# Nanobody design against a DWNN domain-containing protein

The target was a DWNN domain-containing protein from Anthemideae, and the sequence may represent just one domain of it.

Target sequence: MSIRFKFKSVIEFETLDIGRKPYISIGEVRSRIMNVKKLDNVFRKDSDLVLYDAVTGLEYGDDMFQIPTGSSLIVKRVPVEVASSAM

Starting nanobody (VHH, 119 residues): QVQLVESGGGLVQAGGSLRLSCAASGYTFSIDFMGWYRQAPGKERELVAGIDLELGSTYYADSVKGRFTISRDNAKNTVYLQMNSLKPEDTAVYYCAALTLGPGSDLYWGQGTQVTVSS

The target site spanned Phe7 to Glu14, a loop with flanking strand residues; helical Val36 and Lys37; a loop from Lys38 to Asp46; and strand residues Ser47 and Arg77 to Pro79. Numbering is sequential along each chain and follows no antibody scheme.

All structures and outcomes here were computed, and none was measured in a laboratory. Every edit was made on the binder, and each variant was compared with the best design so far, called the reference. The starting design had no reliably predicted pose.

## 1. Pro103 to Phe

Changing Pro103 to Phe in CDR3 probably left the binder holding the target less tightly. The edit exchanged a backbone-constraining ring for an aromatic side chain, but neither design docked convincingly, so contacts could not explain the result. The reference stayed.

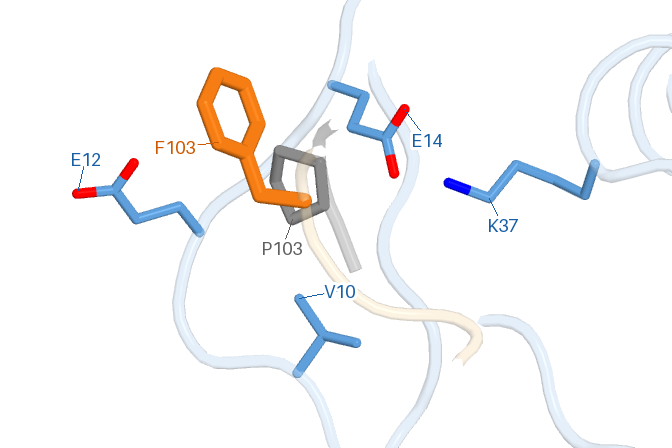
Pro103 to Phe near target Val10, Glu12, Glu14 and Lys37, with the old side chain gray, the new one orange and target residues blue. Here and below, any dashes link polar atoms that lie close in one sampled model; the text follows the consensus of the predictions, so the two can differ.

## 2. Leu55 to Tyr and Asp106 to Tyr

In the variant combining Leu55 to Tyr in CDR2 with Asp106 to Tyr in CDR3, the predicted interaction was weakened. The added aromatic rings brought no dependable pose, and their effects could not be separated. Neither edit was kept.

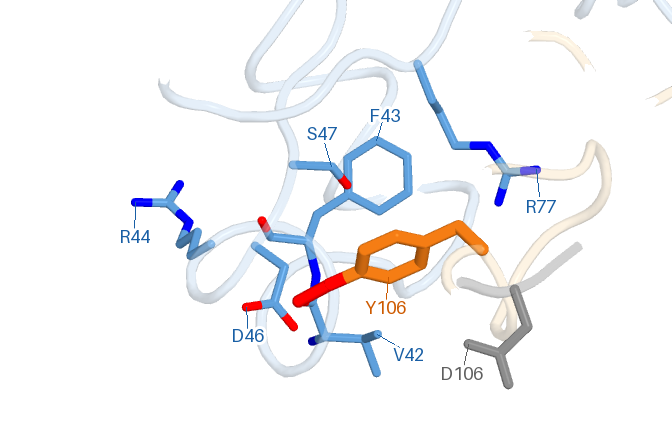
Asp106 to Tyr, with the old binder laid onto the new pose and target Val42 to Ser47 and Arg77 drawn.

## 3. Leu55 to Arg and Ser57 to Thr

When Leu55 to Arg and Ser57 to Thr were applied in CDR2, binding was expected to weaken. The pair added a positive charge and a branched side chain, but the pose remained too uncertain to suggest a cause. Both were dropped.

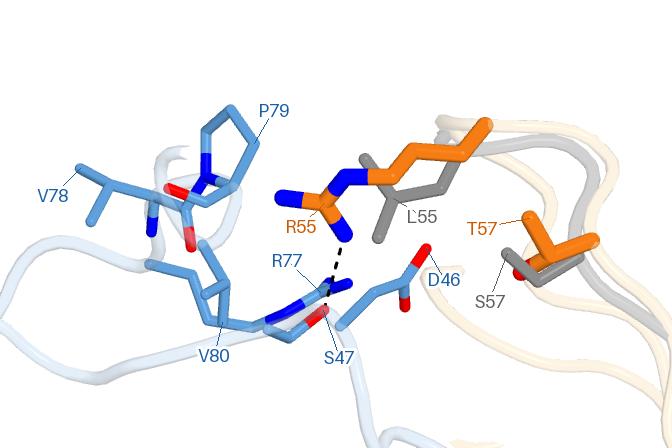
Leu55 to Arg and Ser57 to Thr near target Asp46, Ser47 and Arg77 to Val80, with the old binder laid onto the new pose.

## 4. Phe33 to His

Phe33 to His in CDR1 probably made the binder grip more tightly. A credible pose emerged, with His33 resting against target Phe43 and Asp46 and hydrogen bonding to Asp46. Histidine offers a flat ring along with polar nitrogens that phenylalanine lacks, which plausibly suited an aromatic residue beside an acid. This became the reference.

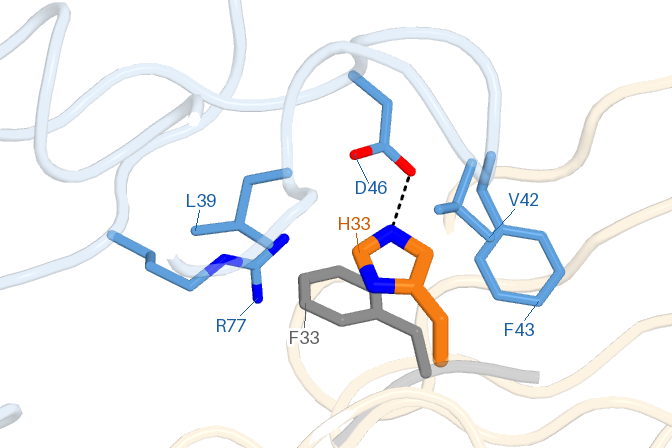
Phe33 to His beside target Leu39, Val42, Phe43, Asp46 and Arg77.

## 5. Leu101 to Phe

In the Leu101 to Phe variant, the modelled interaction was greatly weakened. This CDR3 leucine had nestled against target Phe7, Lys37 and Leu39, with a backbone hydrogen bond to Lys37. With phenylalanine, the model could no longer place the binder reliably, perhaps because the larger, rigid ring did not fit that hydrophobic patch. Leu101 stayed.

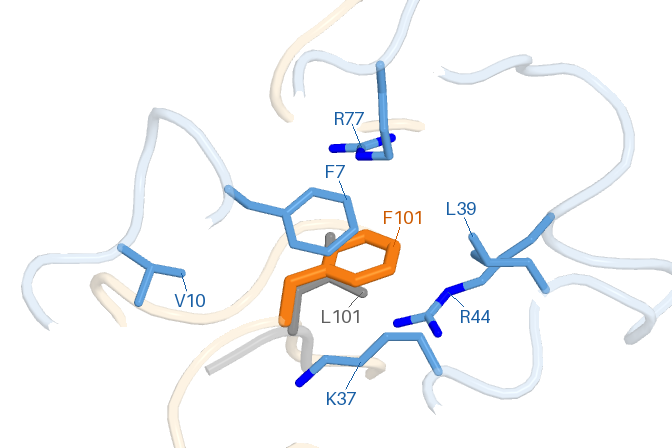
Leu101 to Phe with target Phe7, Val10, Lys37 and Leu39.

## 6. His33 to Phe and Leu107 to Ala

With His33 to Phe in CDR1 and Leu107 to Ala in CDR3, binding was predicted to weaken. His33 had engaged target Phe43 and Asp46, and Leu107 had leaned on target Val42; without them the pose became uncertain again. The reversal fitted the earlier benefit of histidine, but the share due to shortening Leu107 was unknown. The reference was unchanged.

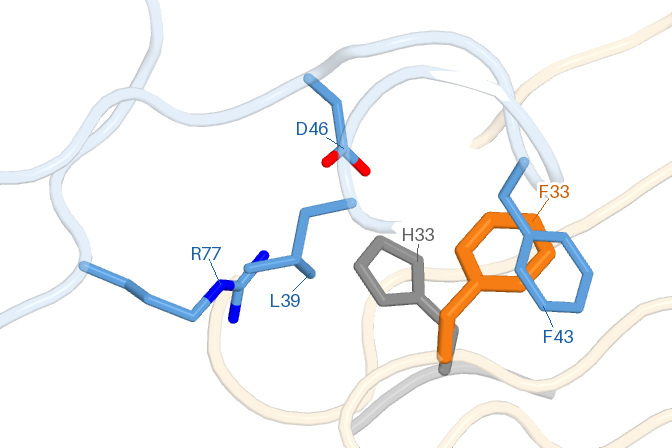
His33 to Phe near target Leu39, Phe43, Asp46 and Arg77, with the variant laid onto the earlier pose.

## 7. Tyr59 to Phe

Tyr59 to Phe in CDR2 probably tightened binding. Both rings lay against target Arg44, so the hydroxyl appeared dispensable. Elsewhere, binder Leu107 reached target Lys38, while binder His33 stopped packing against target Asp46 and binder Leu55 lost target Val78. These mixed shifts did not clearly explain the gain. Phe59 was carried forward.

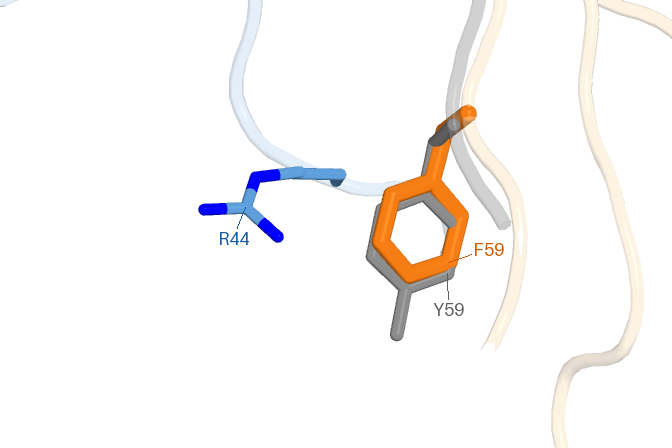
Tyr59 to Phe next to target Arg44.

## 8. Leu55 to Trp

In the Leu55 to Trp variant, the predicted interaction was roughly preserved. Leucine had touched target Arg77 and Pro79, and the broader indole also covered Asp46, Ser47 and Val78. Binder Asp106 gained packing against target Lys37, but hydrogen bonds from binder Ser57 to target Asp46 and from the binder's Leu101 backbone to target Lys37 disappeared. Gains and losses may have cancelled, and Leu55 remained.

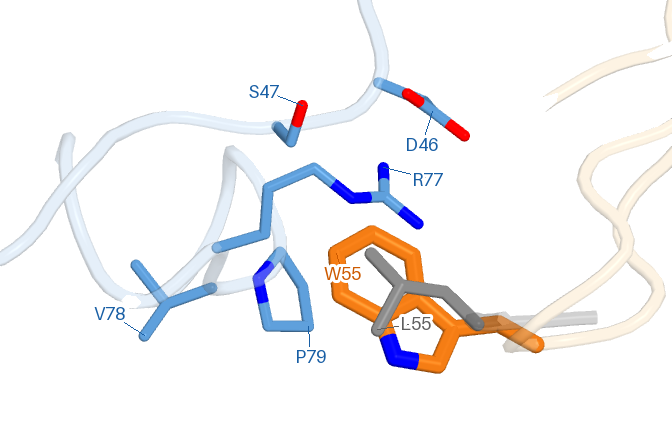
Leu55 to Trp against target Asp46, Ser47 and Arg77 to Pro79.

## 9. Asp106 to Asn

When Asp106 to Asn was applied in CDR3, binding was expected to strengthen. Aspartate had formed salt bridges with target Lys37 and Lys38. Asparagine instead packed against Lys37 and hydrogen bonded to its backbone and to Lys38. An amide can donate as well as accept hydrogen bonds, which may have mattered more than charge pairing here.

The backbone of binder Tyr60 also gained a hydrogen bond to target Arg44, while binder Leu101 lost its backbone bond to target Lys37 and binder Pro103 drew away from target Glu12. Asn106 joined the reference.

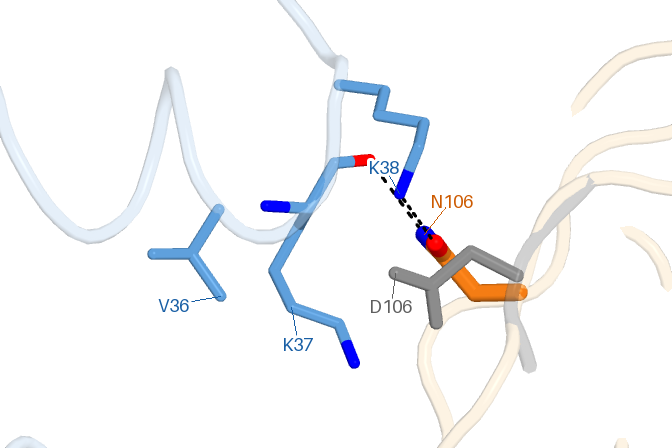
Asp106 to Asn beside target Val36, Lys37 and Lys38.

## 10. Gly102 to Asp

Gly102 to Asp in CDR3 probably left binding about as tight as before. Both residues hydrogen bonded to target Lys37 through their backbone, and the new carboxylate found no salt bridge. Binder Leu99 gained contact with target Leu39 and binder Leu101 recovered its backbone bond to target Lys37, without a net benefit. Glycine was retained.

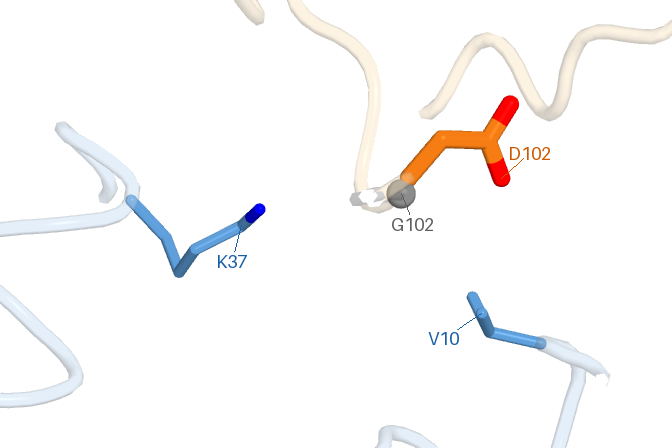
Gly102 to Asp near target Val10 and Lys37.

## 11. Leu55 to Trp

In the Leu55 to Trp variant, now built with Asn106, the modelled interaction was essentially preserved. Tryptophan again added target Asp46, Ser47 and Val78 to leucine's contacts with Arg77 and Pro79. No bonds were lost elsewhere this time, suggesting that the extra coverage was itself worth little. The reference stood.

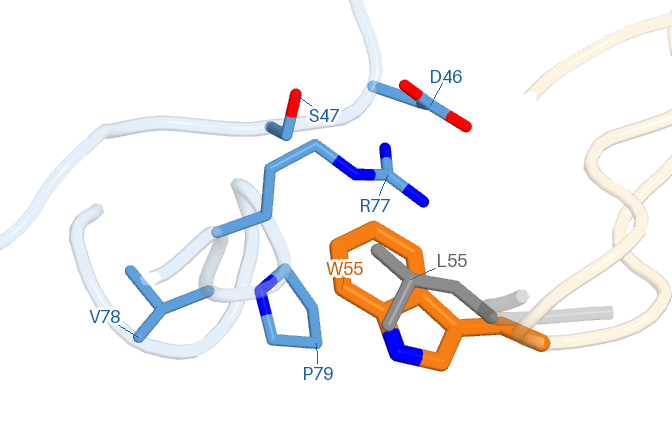
Leu55 to Trp alongside target Asp46, Ser47 and Arg77 to Pro79.

## 12. Leu107 to Asp

When Leu107 to Asp was applied in CDR3, binding was predicted to weaken sharply. Leucine had rested on target Lys38 and Val42, and the aspartate variant had no trustworthy pose. This spot seemed to need a sizeable nonpolar side chain despite the nearby lysine, consistent with the earlier paired edit to alanine. Leu107 stayed.

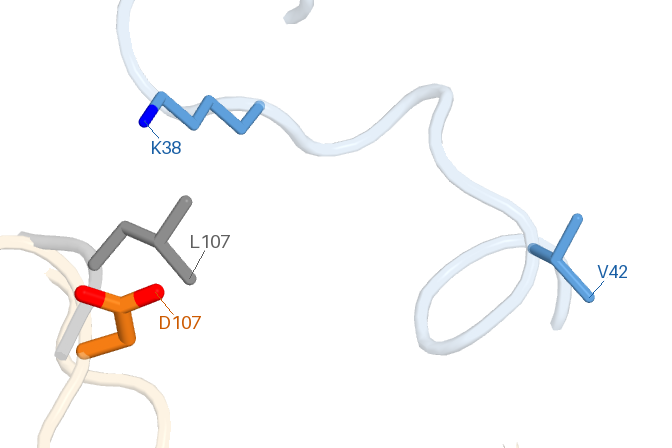
Leu107 to Asp by target Lys38 and Val42.

## 13. Ser30 to Tyr and Leu55 to Trp

Together, Ser30 to Tyr in CDR1 and Leu55 to Trp in CDR2 probably made binding tighter. Serine had made no lasting contact, whereas tyrosine reached target Ser9 and Val10 and hydrogen bonded to the backbone of Ile11. Trp55 again spread over target Asp46, Ser47 and Arg77 to Pro79. Because Trp55 alone had been neutral on this reference, Tyr30 was the likelier source of the gain, though it was never tested without Trp55. Both were carried forward.

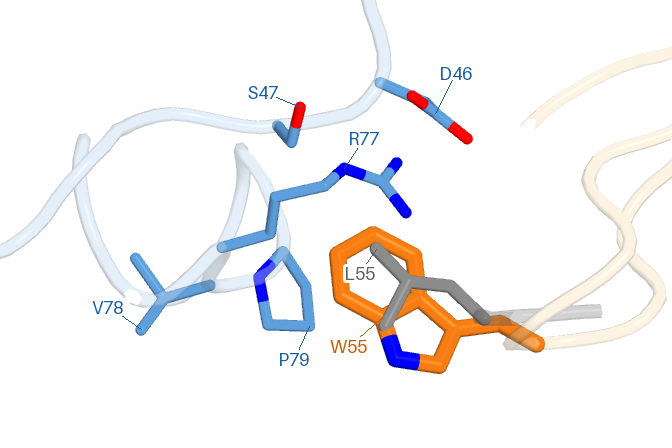
Leu55 to Trp with target Asp46, Ser47 and Arg77 to Pro79.

## 14. Gly102 to Asp

In the Gly102 to Asp variant of this reference, the computed interaction was weakened. The backbone bond to target Lys37 persisted and binder Leu101 regained its own, but binder Asn106 lost its hydrogen bond to target Lys38. That loss might explain why a previously neutral edit now carried a cost. Gly102 remained.

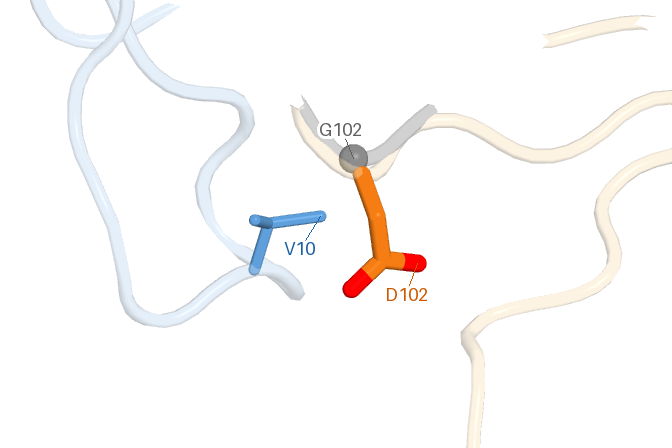
Gly102 to Asp near target Val10.

## 15. Ser105 to Asn

When Ser105 to Asn was applied in CDR3, binding was expected to persist largely unchanged. Neither side chain touched the target consistently, so exchanging one small polar residue for another presumably mattered little. Serine was kept.

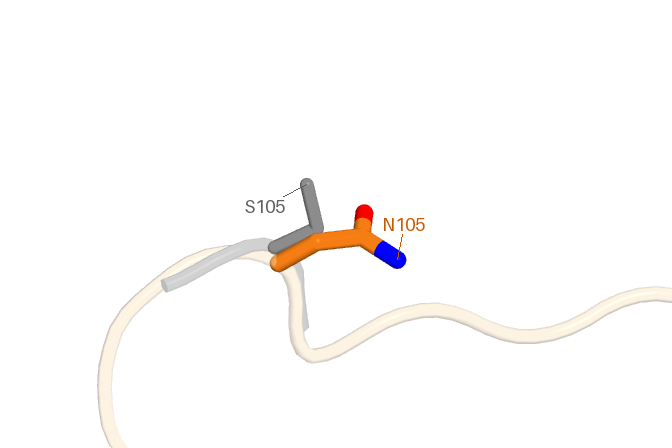
Ser105 to Asn, with no target residue close enough to be drawn.

## 16. Tyr30 to Arg and Glu54 to Asp

Tyr30 to Arg in CDR1, combined with Glu54 to Asp in CDR2, probably loosened binding. Arginine only grazed target Ser9, giving up tyrosine's packing on Val10 and its bond to the Ile11 backbone. The shorter Asp54 kept the salt bridge to target Arg77, and binder His33 regained packing against target Asp46. The contacts pointed toward position 30, although the edits were not separated. Neither was kept.

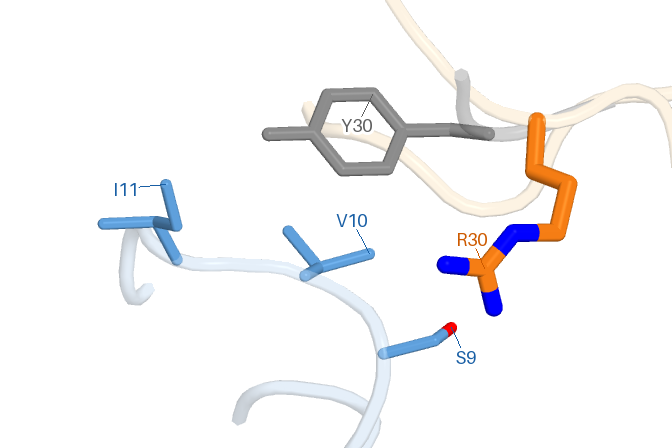
Tyr30 to Arg beside target Ser9, Val10 and Ile11.

## 17. Phe59 to Met

In the Phe59 to Met variant, the predicted interaction was about the same. Phenylalanine in this reference lay against target Phe43 and Arg44, and methionine did likewise. Nonpolar bulk apparently sufficed at this CDR2 position, with no need for a ring. Phe59 stayed.

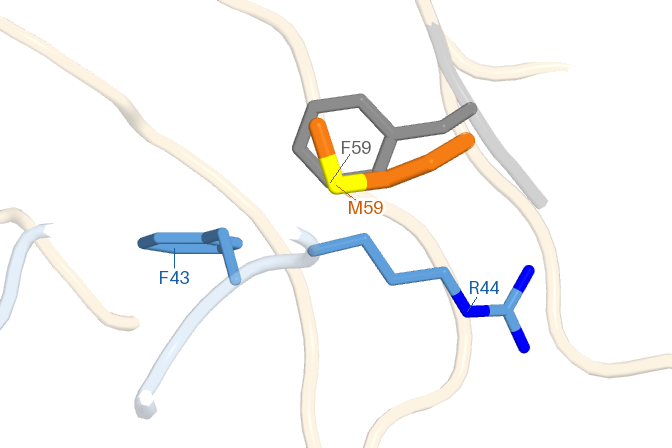
Phe59 to Met against target Phe43 and Arg44.

## The final design

The best design was variant 13, carrying Ser30 to Tyr, Phe33 to His, Leu55 to Trp, Tyr59 to Phe and Asp106 to Asn. It had a confidently modelled interface and was predicted to bind far better than the start.

Final sequence: QVQLVESGGGLVQAGGSLRLSCAASGYTFYIDHMGWYRQAPGKERELVAGIDLEWGSTFYADSVKGRFTISRDNAKNTVYLQMNSLKPEDTAVYYCAALTLGPGSNLYWGQGTQVTVSS

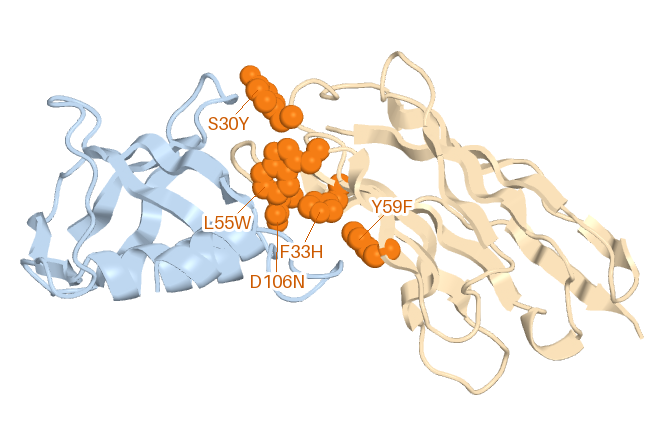
The final complex, with the target pale blue, the binder pale orange and side chains that differ from the start as orange spheres.

## What the predictions favor for this target

The predictions favored nonpolar cover for target Phe7, Lys38, Leu39, Val42 and Phe43, supplied by binder Leu99, Leu101 and Leu107, with framework Tyr37 and Leu47 alongside. Binder position 59 suited Phe or Met against target Phe43 and Arg44.

Polar contacts complemented this packing. The models preferred binder His33 facing target Phe43 and Asp46, a neutral Asn106 beside target Lys37 and Lys38, and probably Tyr30 on the target's Ser9 to Ile11 loop. Binder Asp32, Asp52 and Glu54 formed salt bridges with target Arg77, though their necessity was untested and Asp52 also sat near the like-charged target Asp46. Trp55 was accommodated without a gain of its own.

The clearest things to avoid were Phe at binder position 101 and Asp at 107. The predictions also leaned against Phe at 33 or 103 and Asp at 102. A nearby target lysine was not reason enough to add an acid, and broader contact did not by itself improve predicted binding.